Designing a helical minibinder against KaiA

An arginine stands among the leucines of a helical surface on the C-terminal domain of KaiA, a circadian clock protein from Synechocystis sp. Its long side chain offers both a greasy stem and a charged tip, and several acidic residues lie nearby.

The target sequence is: KPSHFYRNFSPQEKQEYLEDLSSQYREIILSYFSDEGTVNDLLDQFVNQAFFADLAISQILEIHMELMDEFSQHLKLEGRSEEVLLDYRLVLIDILAHLGEMYRRSIPR

The starting binder, 90 residues long, is: NRRIRELAAEIARLFGQLVPLHYQIAPLKAEYFRARRELGSNSPEVKALQAQLAPLLNKFEAIARQYIRVSKEYDAEVEEAERRARRRNQ

Predicted complex (target, then binder):
């Protein structure tokens, strides 16, 4: 029963872990459209951390949906178009692709 | 446990709906970012890709919300079954 798996964390450890991942996910979204070229490193870090902890895909989807709700509310309060959300929604697709690749590589043939 | 098997089947069914959408969205996403970078965010090509992507993303996220809800229910049922098993072994 591996102690590094998320499901085996204490409630406090789970909260801290999810807060850290949510912060990383926010950074990925904000960096996705910058000219810095760091987004692939940030994606790899997020995905490796999630894969190492055996984090469920449903938890990653939940992090995404909570941030999209937050961003949507911010845009409405600022009176701005929600078309910007389409770009953010597409970031999830890249994260899922990276996770899928890691699971594929980890399966013995 | 019949309830746990039913929830696992529902999770598998929902995941089977997410996968094809992912494969539909991925190439359009690549075209969209290329077009936005090369032609500008207000170009007709970018607007056409947005129109194609939006309904696919809406459907993906609607199914993803169901997936999250059913996954939470599954986890709760597994946890309850484990609690019952521990009580029987005392």
């Amino acid at each position: 029963k591996p102690s590094h798996f998320y499901r085996n964390f204490s409630p406090q450890e789970k909260q801290e872990y999810l807060e850290d991942l949510s912060s990383q996910y926010r950074e990925i979204i904000l960096s996705y459209f910058s000219d810095e070229g760091t987004v692939n490193d940030l994606l790899d870090q997020f995905v490796n951390q999630a894969f190492f902890a055996d984090l469920a895909i449903s938890q990653i989807l939940e992090i995404h949906m909570e941030l999209m709700d937050e961003f949507s509310q911010h845009l409405k309060l600022e009176g701005r178009s929600e078309e910007v959300l389409l770009d953010y929604r597409l970031v999830l697709i890249d994260i899922l692709a990276h996770l899928g690749e890691m699971y594929r590589r980890s399966i013995p043939r | 446990n019949r309830r746990i098997r039913e929830l696992a089947a529902e999770i598998a069914r929902l995941f089977g709906q997410l996968v094809p959408l992912h494969y539909q969205i991925a190439p359009l996403k690549a075209e969209y970012f290329r077009a936005r970078r090369e032609l500008g965010s207000n170009s007709p090509e970018v607007k056409a890709l947005q129109a194609q992507l939006a309904p696919l993303l809406n459907k993906f996220e609607a199914i993803a919300r169901q997936y999250i809800r059913v996954s939470k229910e599954y986890d709760a049922e597994v946890e309850e079954a484990e609690r019952r098993a521990r009580r029987r072994n005392q």

All structures and binding outcomes described here come from computation, not from measurement.

The arginine is target R89, met by N58, L57 and E61 on the binder's second helix. Farther along, that helix covers target L61, E62 and M65, while the first helix lies against target L86, D87, L90, I93 and D94. Replacements always refer to the binder, and each mutant is built on and compared with the parent sequence, meaning the best design so far.

1. A26M+R36Y+Q50F+N58Q is a far poorer predicted binder than the starting design. In the parent, R36 forms a salt bridge with target D87 and N58 hydrogen-bonds to target R89, while A26 and Q50 only graze the surface. The mutant cannot be placed reliably, so lost charge pairing and crowding by larger side chains are only possible explanations.

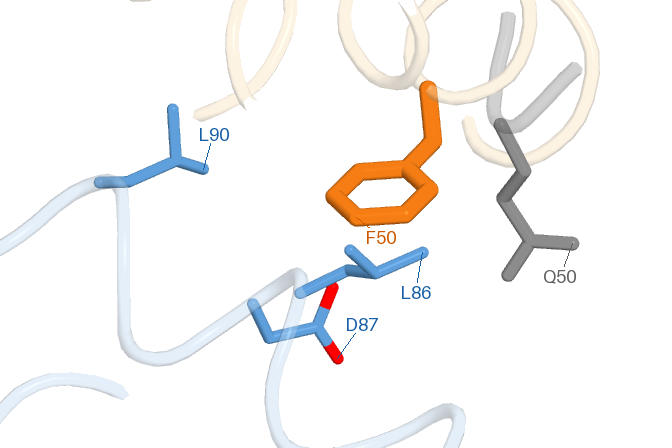
Q50F, with the old side chain in gray, the new one in orange, and target L86, D87 and L90 in blue. Throughout, dashed lines are the polar contacts of just the one model drawn; the discussion ignores those that don't recur across predictions.

2. A26K+F33R+L53F+L57E underperforms badly in silico. The parent's F33, L53 and L57 all rest against target L90, and the two leucines also reach target L86. Adding charge and bulk around this nonpolar patch may disrupt it, but the mutant has no dependable modelled arrangement to show which replacement matters.

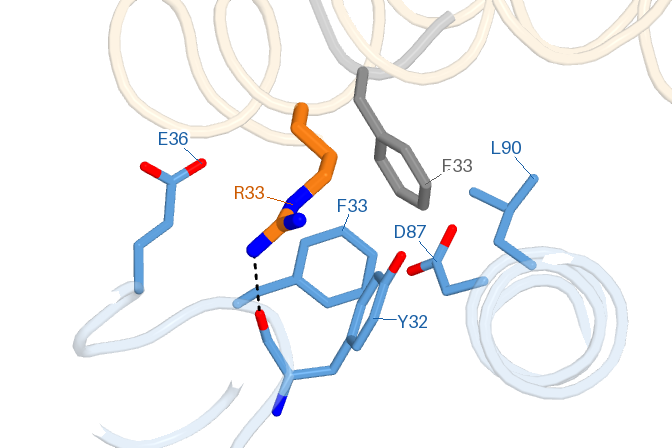
F33R beside target Y32, F33, E36, D87 and L90.

3. F33Y+L57F+R65Y+K72N is expected to hurt greatly, and the parent sequence stays. Binder L57 normally fits against target L86, R89 and L90, where a rigid ring may be awkward, and binder K72 pairs with target E62 through a charge that asparagine lacks. With the mutant's position uncertain, both explanations remain inferences.

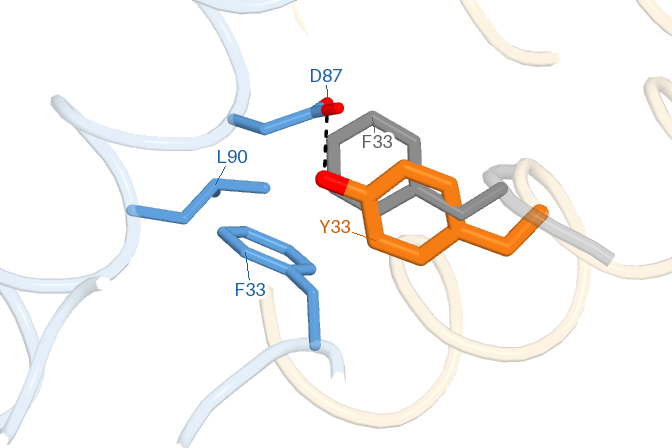
F33Y near target F33, D87 and L90, with the old binder laid onto the new pose.

4. F15E+R88H leaves predicted binding about the same and is not kept. Binder F15 only brushes target I57, and the glutamate makes no lasting contact. Binder position 88 stays off the target in either form, so there seems little to gain or lose.

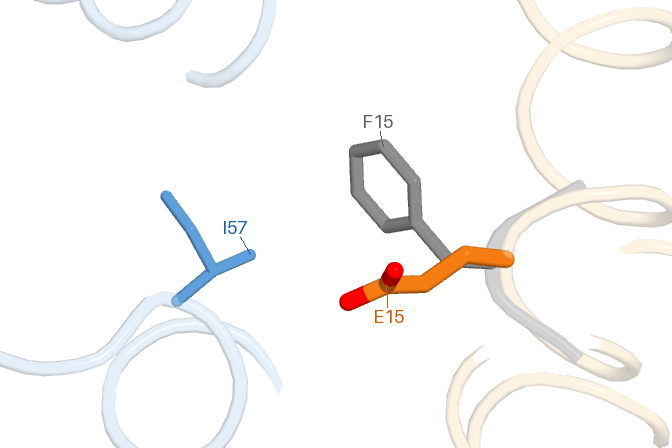
F15E and target I57.

5. F15E+R36K+A54T+E61D outperforms the parent in silico and becomes the new parent sequence. K36 keeps the salt bridge to target D87 but gives up contact with target F33. D61 still touches target M65 and pairs with target R89, though it no longer packs against that arginine. T54 remains marginal, E15 is off the interface, and binder L57 gains a backbone hydrogen bond to target R89. Shorter side chains of the same charge may let the helices settle better, although no single replacement can take the credit.

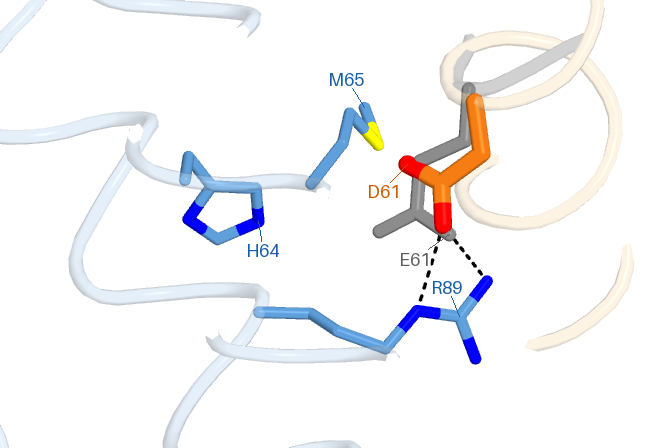
E61D among target H64, M65 and R89.

6. V19D+H22I+Q50I+D61Y is less likely to bind, by the model. Y61 hydrogen-bonds to target H64 and the backbone of target R89, but the salt bridge is gone, and binder R65 now lies near the like charge of that arginine. Position 22 shifts from target I93 and A97 to target L96, and I50 loosens against target L86. The new hydrogen bonds apparently do not repay these losses.

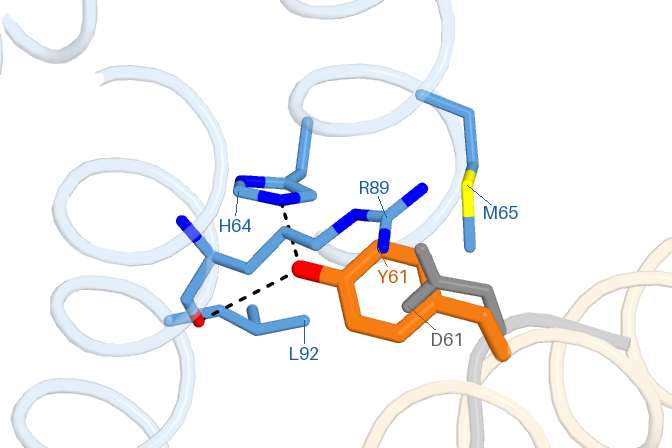
D61Y with target H64, M65, R89 and L92.

7. A35D+R65L is a poorer predicted binder. On the second helix, L65 preserves packing against target M65 but cannot replace the arginine's salt bridge to target D69. That loss may contribute, but so may D35: it makes no steady target contact, yet aspartate supports a helix less well than alanine does.

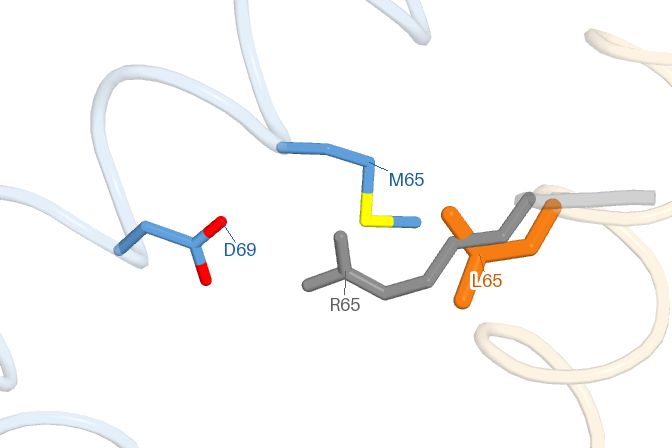
R65L beside target M65 and D69.

8. I25S+K29W+L57T+N58E performs about as well as the parent in silico, and the parent is retained. S25 lets go of target I93, T57 touches only target R89, and E58 loses the hydrogen bond to that arginine. W29 gives up the salt bridge to target D94 but spreads over target L86, R89, L90 and I93. Its broad ring plausibly covers the surface that the smaller residues vacate.

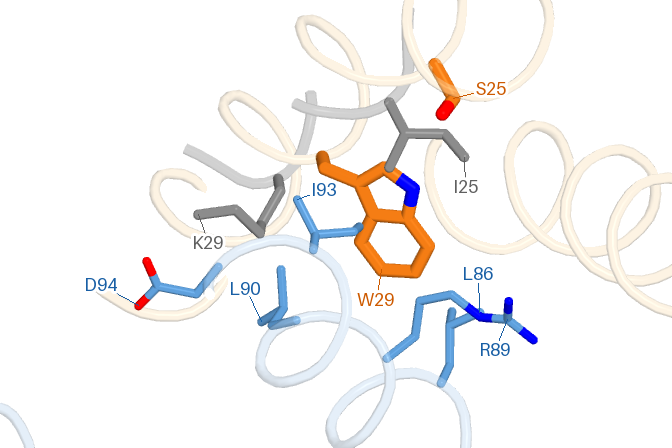
K29W+I25S against target L86, R89, L90, I93 and D94.

9. With Y32M+L57N+N58L+K72Y, the design is far less likely to bind, by the model. In the parent, binder Y32 lies on target L86 and L90 and hydrogen-bonds to target D87, binder L57 and N58 hold target R89, and binder K72 pairs with target E62. Disturbing contacts along so much of the interface may explain why no reliable complex emerges.

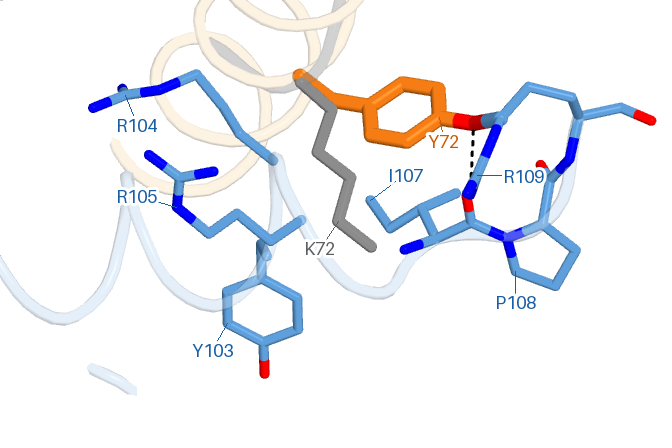
K72Y near target Y103, R104, R105 and P108, with the old binder laid onto the new pose.

10. K29N+N58D is expected to help slightly, and both replacements are carried forward. D58 turns a hydrogen bond with target R89 into a salt bridge, joining binder D61 at the arginine. N29 loses the lysine's bridge to target D94 and its contact with target I93, but still touches target L90 and hydrogen-bonds to its backbone. Either exchange could supply the small gain.

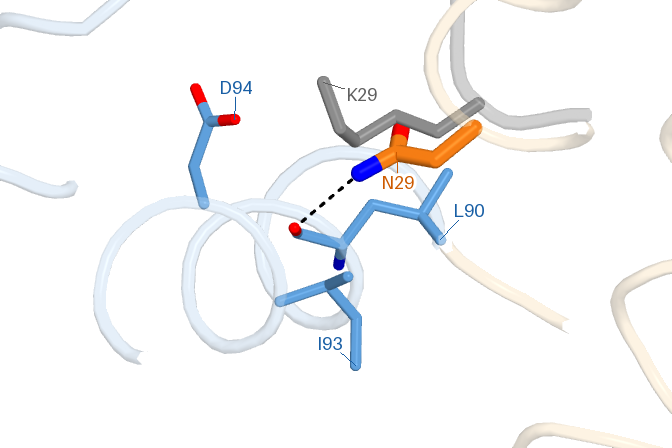
K29N near target L90, I93 and D94.

11. I25Y+N29Y+A64M+K72D underperforms the new parent by a wide margin in silico. The larger residues all find partners: Y25 meets target I93, Y29 hydrogen-bonds to target D94, and M64 reaches target L61, H64, M65 and L96. However, D72 puts a negative charge beside target E62, and binder H22 loses its hold on target I93 and L96. Repulsion and displacement by added bulk are both plausible causes.

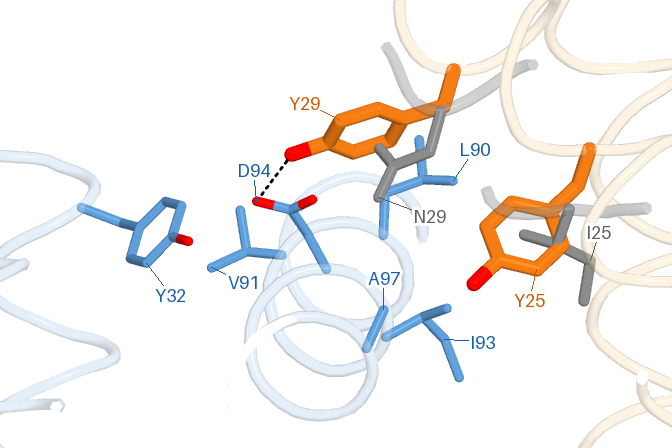
N29Y+I25Y with target L90, I93, D94 and A97.

12. Y23D+N29K+S43A+R65Y makes no clear difference to predicted binding and is set aside. K29 recovers the salt bridge to target D94, whereas Y65 loses the one to target D69 while staying on target M65. Positions 23 and 43 have no steady target contact. The effects may cancel, or each may simply be small.

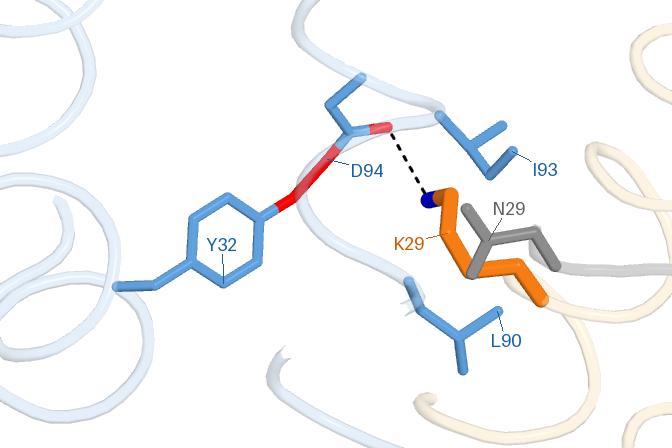
N29K beside target Y32, L90, I93 and D94.

13. L53M+D58Y+R65M+Y67M gives a much poorer predicted binder. M53 still meets target L90, but Y58 and M65 forfeit the salt bridges to target R89 and D69, and M67 keeps target L61 while losing target S58. Binder H22 also comes away from target I93 and L96. The large decline probably reflects these losses together.

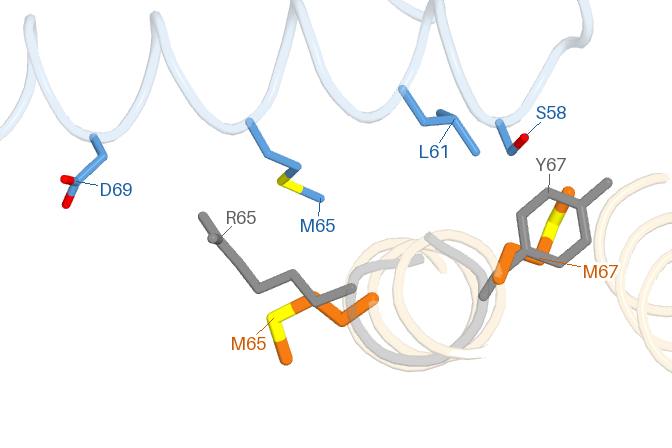
Y67M+R65M along target S58, L61, M65 and D69.

14. D58N+I63V is expected neither to help nor to hurt, so the parent stands. N58 returns to a hydrogen bond with target R89, and position 63 stays out of the interface. This suggests that a short polar partner at 58 suffices, with or without a charge, at least while binder D61 is present.

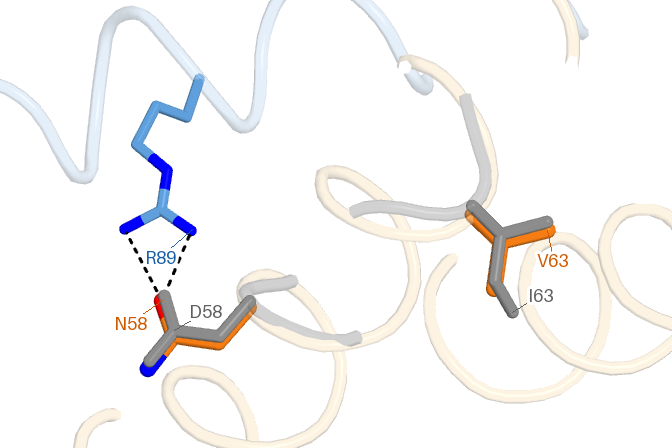
D58N+I63V with target R89.

15. H22I+Q50I+T54V+L57M underperforms in silico. I50 and V54 lie against target L86, and M57 extends to target I93. In contrast, I22 only skims target I93 and L96, losing the histidine's packing and its hydrogen bond to the target backbone. A branched side chain may fill this spot less well than a flat ring, and the extra nonpolar contact elsewhere does not appear to compensate.

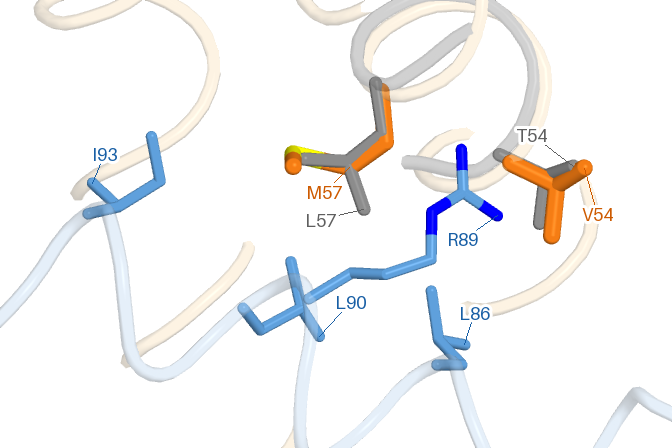
L57M+T54V against target L86, R89, L90 and I93.

16. H22F+F33K+K59Q+I63V is a slightly better predicted binder and becomes the parent sequence. F22 gives up histidine's hydrogen bond but covers target I93, L96 and A97, a nonpolar patch suited to a phenyl ring. K33 trades packing against target F33, D87 and L90 for a salt bridge with target D94. Q59 and V63 make no lasting target contact, so the first two replacements are the likelier contributors, though neither is tested alone.

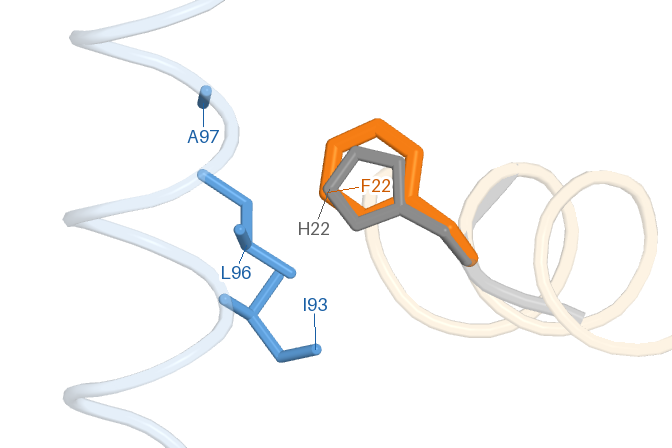
H22F over target I93, L96 and A97.

17. F22W+K33Y+D58I+D61W is much less likely to bind, by the model. It removes the charges that pair with target D94 and R89, including both aspartates at the arginine, and enlarges the ring that lies on target I93, L96 and A97. Lost charge pairing and excess bulk are reasonable suspects, but the mutant's placement is too uncertain to confirm either.

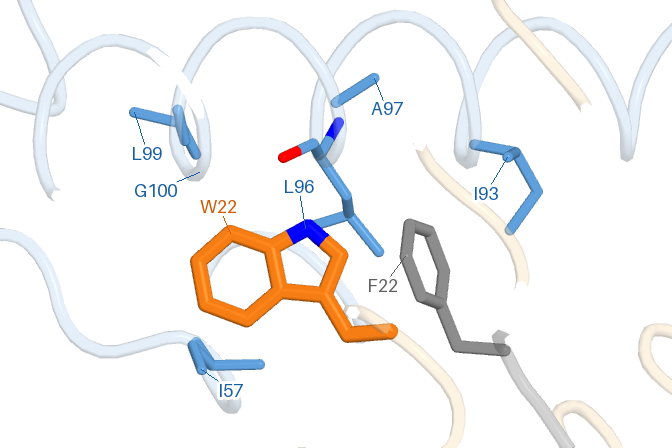
F22W with target I57, I93, L96, A97 and G100.

18. F22H+N29S+R69A+S71N is expected to hurt and is not adopted. H22 retains target L96 and hydrogen-bonds to its backbone, but leaves target I93 and A97. S29 hardly reaches target L90 and D94, which the parent's asparagine engages by packing and hydrogen bonding, respectively. N71 settles against target S58, and position 69 stays off the target. Thinner coverage by the first helix is a likely explanation.

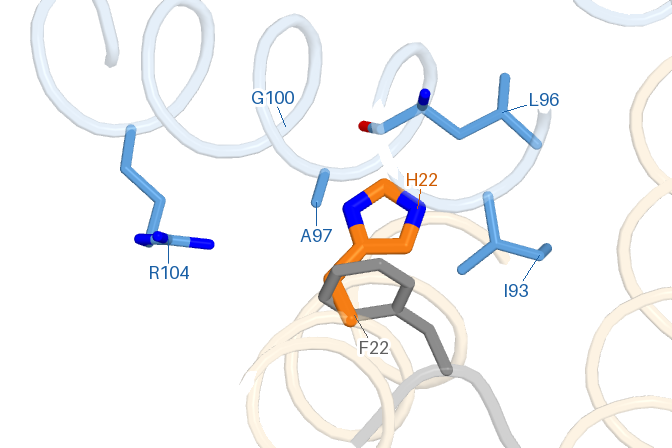
F22H near target I93, L96, A97, G100 and R104.

The best design overall is mutant 16, a far better predicted binder than the start, with a confidently modelled interface. It accumulates F15E+R36K+A54T+E61D, then K29N+N58D, then H22F+F33K+K59Q+I63V.

Its sequence is: NRRIRELAAEIARLEGQLVPLFYQIAPLNAEYKRAKRELGSNSPEVKALQAQLTPLLDQFDAVARQYIRVSKEYDAEVEEAERRARRRNQ

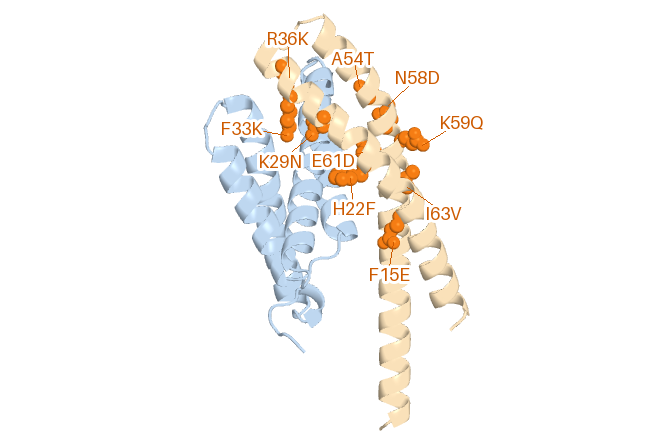
The final complex, with the target in pale blue, the binder in pale orange, and side chains that differ from the start as orange spheres.

The predictions favor a binder that covers KaiA's nonpolar strip and answers the charges around it. Target R89 is best served by short side chains: aspartate at binder position 61 and either aspartate or asparagine at 58. Beside it, binder Y32, L53 and L57 cover target L90, with the tyrosine also bonding to target D87. A single ring at binder 22, phenylalanine in the best design, lies across target I93, L96 and A97, supported by binder I25. Binder Y67 and I68 cover target L61.

Around this core, the favored design sets positive residues against the target's acids: binder K33 with target D94, and likewise K36 with D87, K47 with E83, R65 with D69, and K72 with E62. Not all of these pairs appear essential, since one mutant loses the bridge from binder 65 at no net cost. Binder position 29 is also permissive, accepting asparagine, lysine or tryptophan in suitable company.

The predictions argue against large aromatics at binder 61, nonpolar or aromatic residues at 58, isoleucine at 22, and giving up the lysine at 72, especially for an acid facing target E62. Each of these appears only alongside other replacements, so the warnings are tendencies. Across the mutants, extra bulk often adds contacts without improving predicted binding, while the gains come with modestly sized side chains and matched charges.